The target was a DUF6310 domain-containing protein from Cystobacterineae: MPHAGGANAHNKCADRIKNNSFPGWDVLVNGKQFDALVLATRTLWKVKTDDFDIHSPRSQAFFAKVKLPEIRREAKLAAQCGYNFVVGVKSAAHKAALEKLDKTLTIVVMNWC

The starting binder was a nanobody of 117 residues: QVQLQESGGGLVQAGGSLRLSCKASGIILIDFQNTWYRQAPGKERELVALITIGGGTRTVDSVKGRFTISRDNVQNTVYLEMNNLKPEDTAVYYCNALSFESAEQYWGQGTQVTVSS

The site combined strand residues of the target, such as N84, V86 and T106, with neighbouring helices and the loops carrying N19, A40, T41, K103 and T104. Numbering here runs sequentially along each chain and follows no antibody scheme. Every structure, and every verdict on whether binding rose, fell or held steady, was computed rather than measured.

All three of the nanobody's binding loops, or CDRs, reached this surface. In CDR1, Q33 hydrogen-bonded to target N84. In CDR2, T52 and G56 hydrogen-bonded to the backbone of target K103, while T52 and R58 rested against target T104. In CDR3, L98 met target T41, A103 met target N19, and Q105 hydrogen-bonded to the backbone of target A40. Binder F100 lay across target T43, N84, V86 and T106. Each step applied swaps to the baseline, meaning the best design up to that point.

Step 1 was T52→S/A103→K. In this binder, the pair was predicted to reduce binding sharply, and the baseline stood. The variant could not be placed on the target with confidence, leaving only the old contacts to reason from. Serine keeps threonine's hydroxyl but lacks the methyl group that may have helped against target T104, while lysine would bring a long, charged chain near target N19. Either could have been responsible.

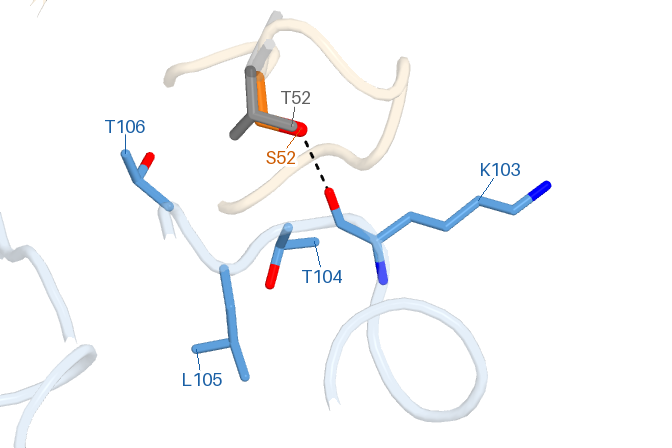
T52→S with target K103, T104, L105 and T106, showing the old side chain in gray, the new one in orange and target residues in blue. Here and below, any dashes link polar atoms that lie close in one sampled model; a bond that most other predictions lack is treated as absent in the text.

Incorporating L98→I in step 2 was expected to boost affinity, and the variant became the baseline. Both residues leaned on target T41, so the contacts did not explain the gain. Isoleucine branches closer to the backbone than leucine does, which may have steadied this part of CDR3.

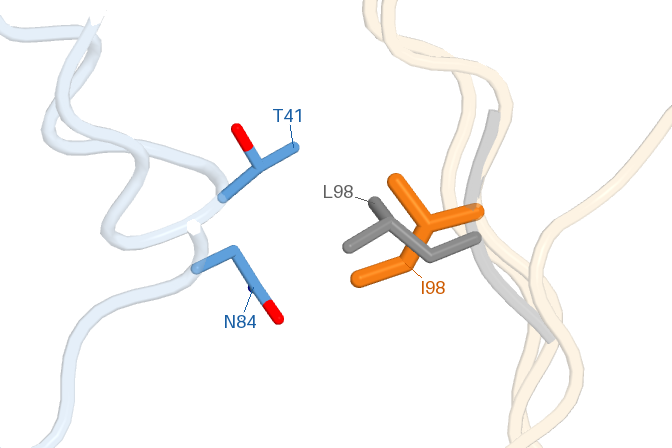
L98→I beside target T41 and N84.

Step 3 brought G54→R/R58→I. Put simply, the pair made the modelled binder stick more tightly, and both swaps were kept. G54 had only grazed target E99 and K103, whereas R54 lay against both and formed a salt bridge, a pairing of opposite charges, with E99. I58 settled onto target T104, which R58 scarcely reached in the preceding baseline.

The binder also shifted. Its framework residue L47 met target A79 and G82, T59 gained a backbone hydrogen bond to target K76, and A103 left target N19. The salt bridge was an appealing explanation, but neither swap was tested alone.

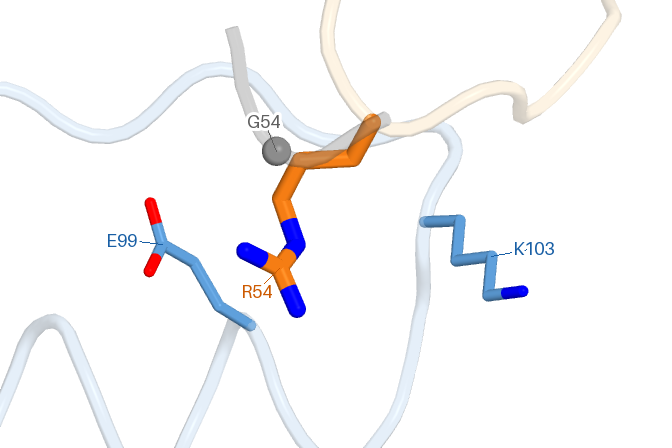
G54→R beside target E99 and K103.

Were step 4's T52→V/I98→V to be adopted, the prediction ran, the target would be held far more weakly. No reliable complex emerged, and the baseline stayed. Valine has nearly the shape of threonine but no hydroxyl, so its side chain could not hydrogen-bond to the backbone of target K103. That seemed a likelier cause than trimming I98, which by then only brushed target T41 and N84, though the pairing left it unproven.

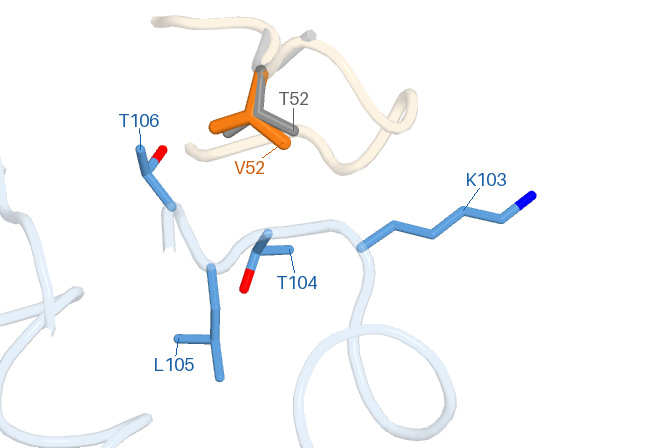
T52→V laid onto the earlier design's pose, with target K103, T104, L105 and T106.

The short version for step 5, L50→F/G56→E: likely much worse binding by the computation, so neither swap was kept. The variant had no dependable position on the target. L50 had made no lasting contact, whereas G56 had bonded backbone to backbone with target K103. Such a close approach may have needed glycine's small size, although a bulky ring at binder position 50 could also have disturbed the loop.

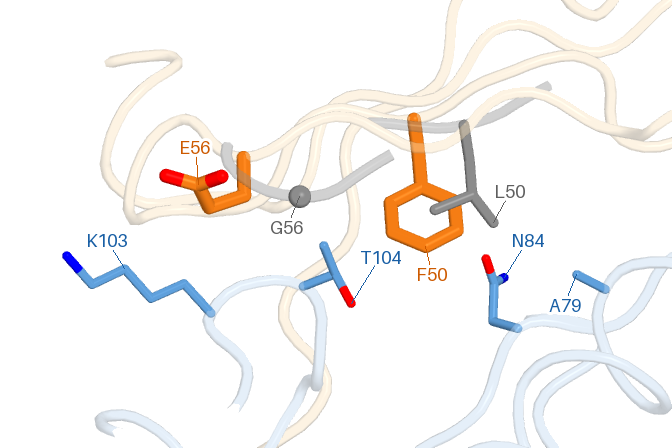
L50→F/G56→E with target A79, N84, K103 and T104.

Step 6 tried G55→T. In this binder, the swap greatly reduced predicted binding and was dropped. G55 had hardly touched target K103, yet the variant gave no trustworthy complex, so lost contacts did not explain the result. Glycine allows backbone angles that are strained for threonine, and the CDR2 turn may have relied on them.

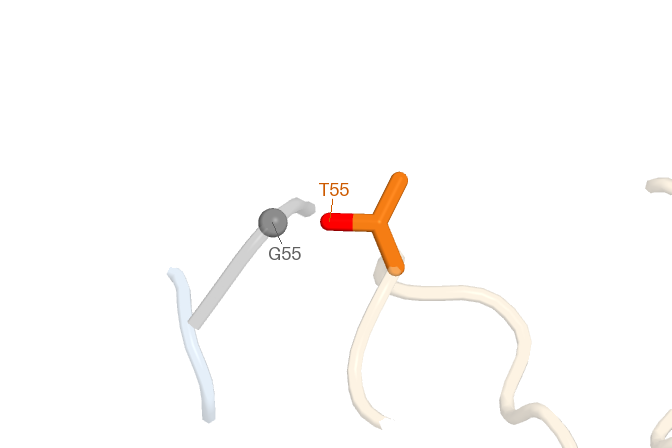
G55→T, with no target residue close enough to be drawn.

Incorporating I58→L/F100→P in step 7 was expected to cut affinity steeply, and the baseline remained. I58 had rested on target T104, and the ring of F100 had covered target T43, N84, V86 and T106. With two contact points reshaped at once and no credible bound structure to inspect, the loss could not be assigned to either.

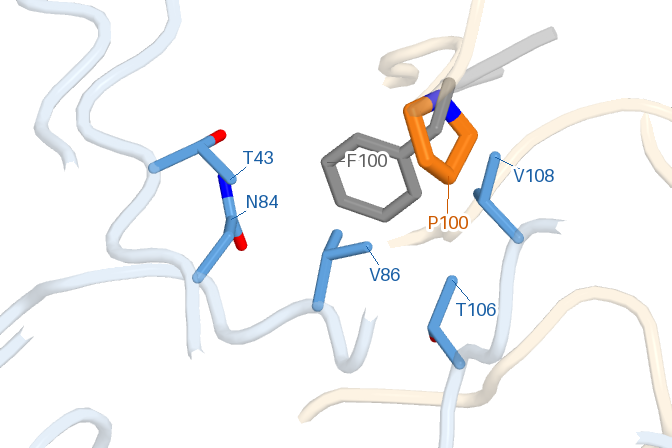
F100→P with target T43, N84, V86, T106 and V108.

Step 8 was I98→L. Put simply, the binder was predicted to stick about as before, and the baseline kept I98. Leucine sat against target T41, where isoleucine had only skimmed T41 and N84. This reversed step 2 at no clear cost, suggesting that isoleucine's earlier advantage had depended on surroundings that changed in step 3.

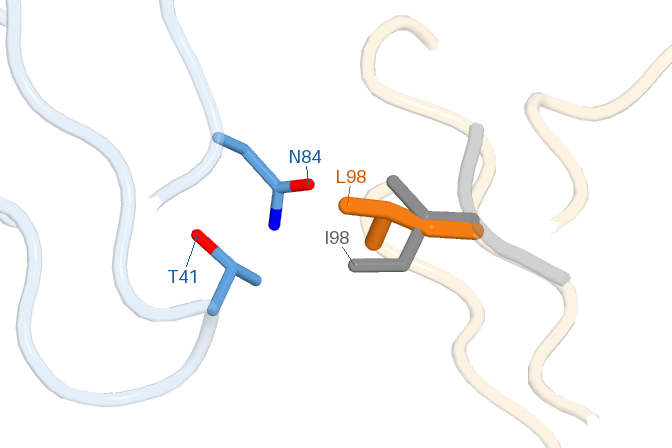
I98→L beside target T41 and N84.

Were T57→Y/F100→V adopted in step 9, the target would be held much more weakly, according to the calculation. The baseline was unchanged, and the variant's placement was uncertain. T57 had been at the edge of contact with target T104, where a large tyrosine might not have fitted. Valine, meanwhile, could cover less of the target's strands than F100 had. The two effects were not separated.

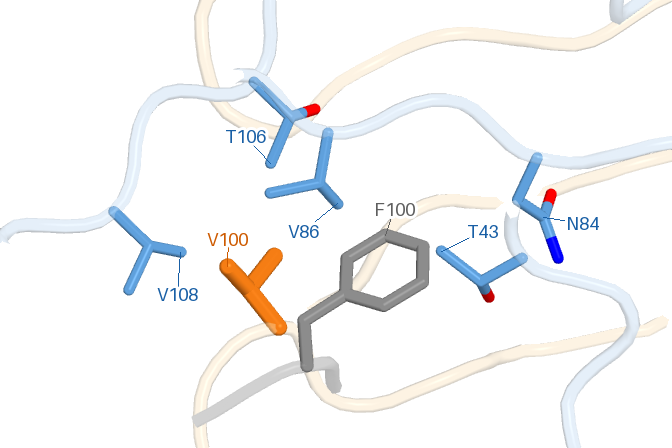
F100→V laid onto the earlier design's pose, with target T43, N84, V86, T106 and V108.

The short version for step 10, T52→E: far worse predicted binding, with no convincing complex and no change of baseline. Here position 52 was tested alone. Glutamate is longer than threonine and, when charged, cannot donate a side-chain hydrogen bond. Together with the serine and valine variants, this suggested that the site favored both of threonine's features, a hydroxyl for the backbone of target K103 and a compact branch against T104.

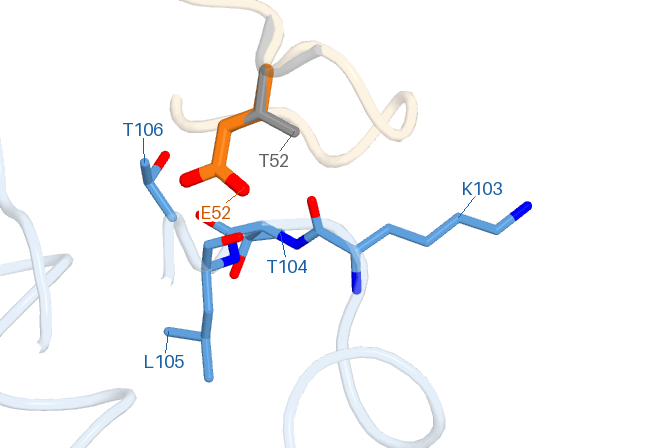
T52→E laid onto the earlier design's pose, with target K103, T104, L105 and T106.

Step 11 took G56→E by itself. In this binder, it reduced computed binding severely and was discarded. Again no bound arrangement could be trusted, so this swap was enough to produce a loss like that of step 5, while L50→F remained untested alone. Glutamate probably crowded or bent the stretch of backbone that had bonded to target K103.

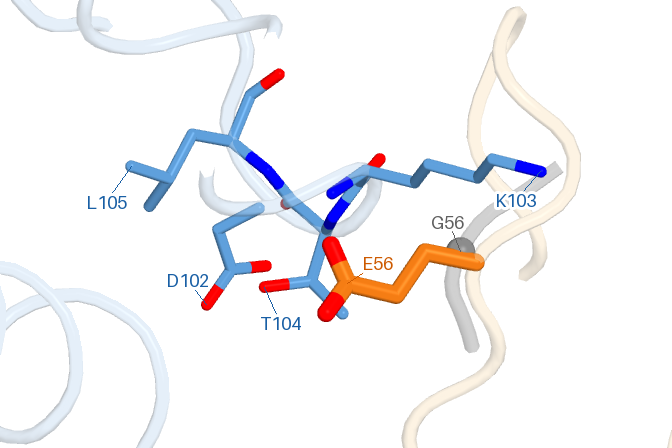
G56→E laid onto the earlier design's pose, with target D102, K103, T104 and L105.

Incorporating A103→Q in step 12 was predicted to raise affinity, and it entered the baseline. Binder A103 had been without a steady partner since the shift in step 3. Glutamine reached target K18 and N19, lying against both and hydrogen-bonding to N19 and to the backbone of K18. Its length and amide tip apparently let it span a gap to this polar loop.

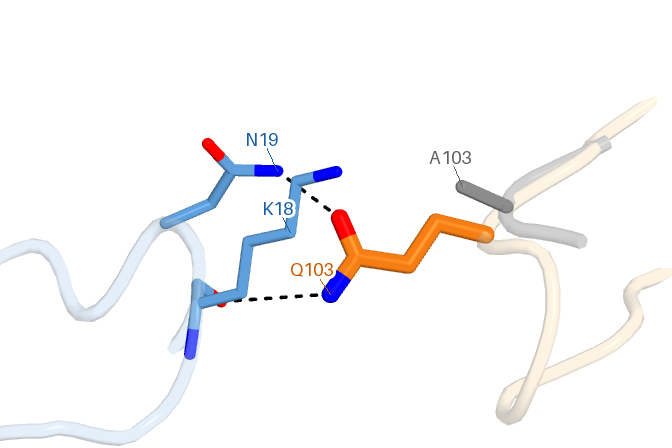
A103→Q beside target K18 and N19.

Step 13 paired T59→I/F100→W. Put simply, the modelled binder stuck far less tightly, and neither swap went forward. Tryptophan covered the same target residues as phenylalanine, but I59 lost the backbone hydrogen bond to target K76. Binder L47 also left target A79, while D61 gained a hydrogen bond to target Q80. Either swap might have altered how the binder sat against that helix.

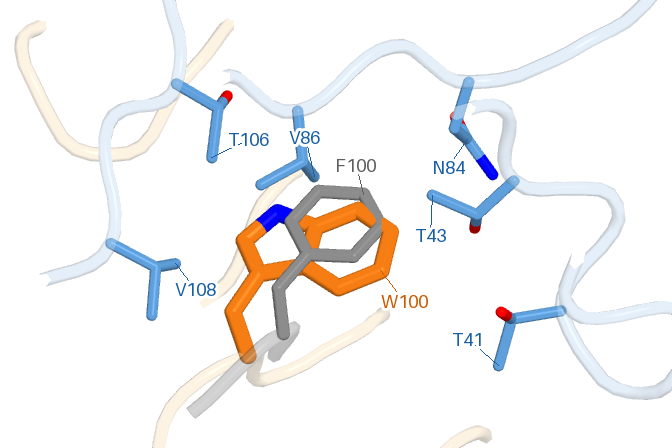
F100→W with target T41, T43, N84, V86, T106 and V108.

Had step 14's F100→Y/Q105→T been adopted, the predicted hold on the target would have been weaker, so the baseline stood. Y100 hydrogen-bonded to target N84 and touched W45, V86, T106 and V108. The shorter T105 lost the bond to the backbone of target A40 and only grazed T41.

Elsewhere, binder Q33 gained a hydrogen bond to target T106, and binder Y37 met target T41 and bonded to its backbone. However, binder R54, T59 and V60 lost their respective contacts with target K103, K76 and Q80. The new contacts seemingly did not repay those given up.

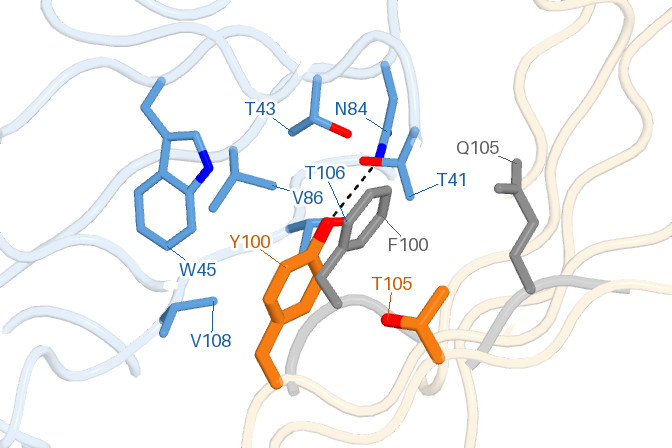
F100→Y/Q105→T with target T41, T43, W45, N84, V86, T106 and V108.

The short version for step 15, Q33→N/F100→P: better predicted binding, and a new baseline. The hydrogen bond from binder position 33 moved from target N84 to T106, and P100 touched only T106 of the ring's former partners. This smaller footprint did not explain the gain, though proline may have stiffened CDR3 helpfully. The same proline had been part of the steep loss in step 7, so either I58→L did the harm there or P100 needed support, perhaps from N33 or Q103.

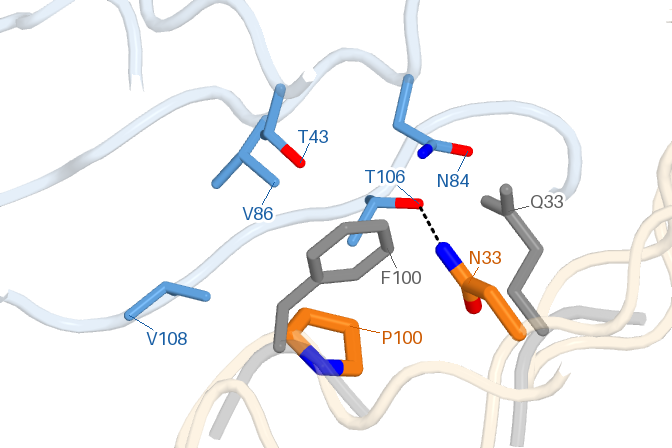
Q33→N/F100→P with target T43, N84, V86, T106 and V108.

Step 16 was I58→R/Q103→A. In this binder, the pair was computed to reduce binding drastically, and the baseline held. The variant could not be reliably positioned. Alanine removed the amide that had reached target K18 and N19, and arginine put a long, charged chain where isoleucine had met target T104. Both were starting residues, so what the original design tolerated apparently no longer suited the altered interface.

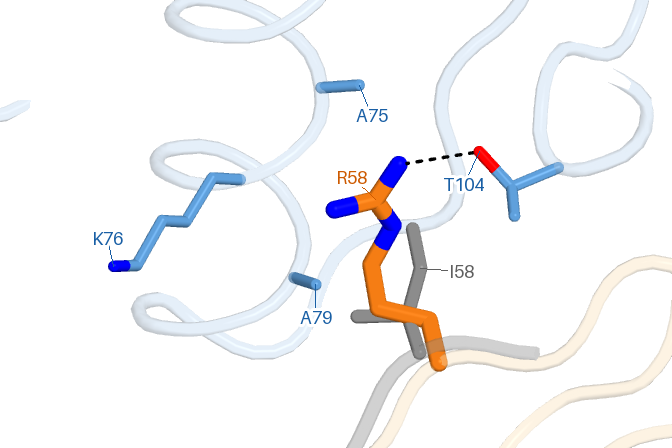
I58→R with target A75, K76, A79 and T104.

Incorporating I30→S/S99→N in step 17 was expected to boost affinity, and both swaps joined the baseline. Neither position had a stable target contact before or after, so the contacts offered no explanation. An indirect effect on the shapes of CDR1 and CDR3 was possible.

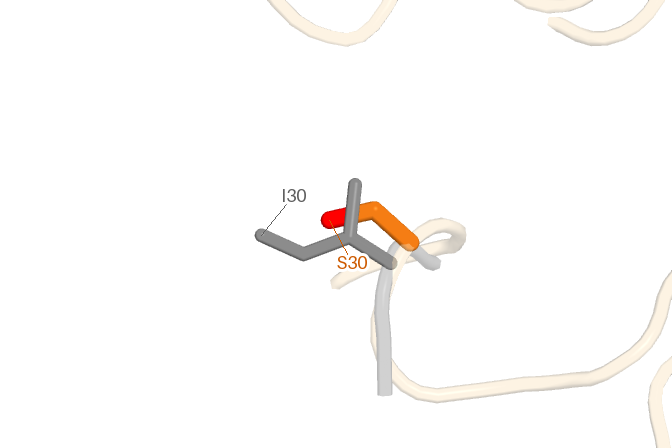
I30→S, with no target residue close enough to be drawn.

The design from step 17 was the best overall, with a confidently modelled interface and far better predicted binding than the start. It carried I30→S/Q33→N/G54→R/R58→I/L98→I/S99→N/F100→P/A103→Q.

Its sequence was: QVQLQESGGGLVQAGGSLRLSCKASGIILSDFNNTWYRQAPGKERELVALITIRGGTITVDSVKGRFTISRDNVQNTVYLEMNNLKPEDTAVYYCNAINPESQEQYWGQGTQVTVSS

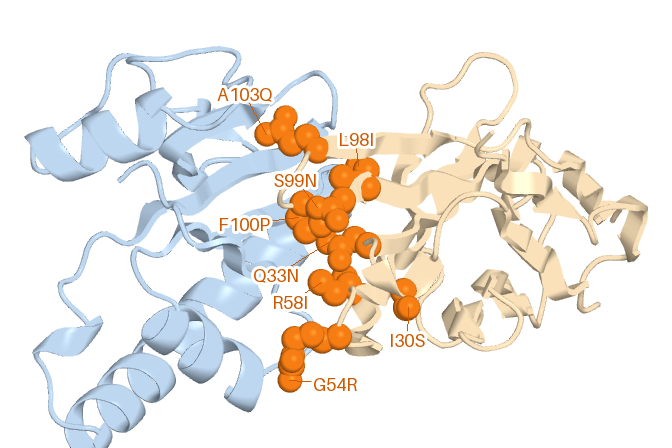
The whole final complex, with the target in pale blue, the binder in pale orange and side chains that differ from the start as orange spheres.

The predictions favored a binder whose CDR2 fitted closely against the target's K103–T104 loop. That meant threonine at binder position 52 and glycines at 55 and 56, along with a jointly introduced pair: a positive R54 facing target E99 and a branched, nonpolar I58 against target A75 and T104. Binder L47, T59, V60 and D61 extended the interface along the adjacent helix, where D61 formed a salt bridge with target K76, although binder K64 placed a like charge near that same lysine.

Across the rest of the site, they favored amides at binder positions 33, 103 and 105, hydrogen-bonding respectively to target T106, the K18–N19 loop and the backbone of A40. Binder E101 supplied a negative charge for target K95, and S102 added a backbone bond to target K18. Either isoleucine or leucine served at binder position 98 against target T41, while position 100 suited phenylalanine, or proline in the company of N33.

The clearest things the predictions advised against were glutamate at binder position 52 or 56 and threonine at 55, each damaging alone. Valine, tryptophan and tyrosine at 100, and a shorter side chain at 105, were more tentative cautions, since each appeared only alongside another swap. Overall, the favored binder kept its compact CDR2 turn intact and reached the surrounding polar groups with amides and complementary charges.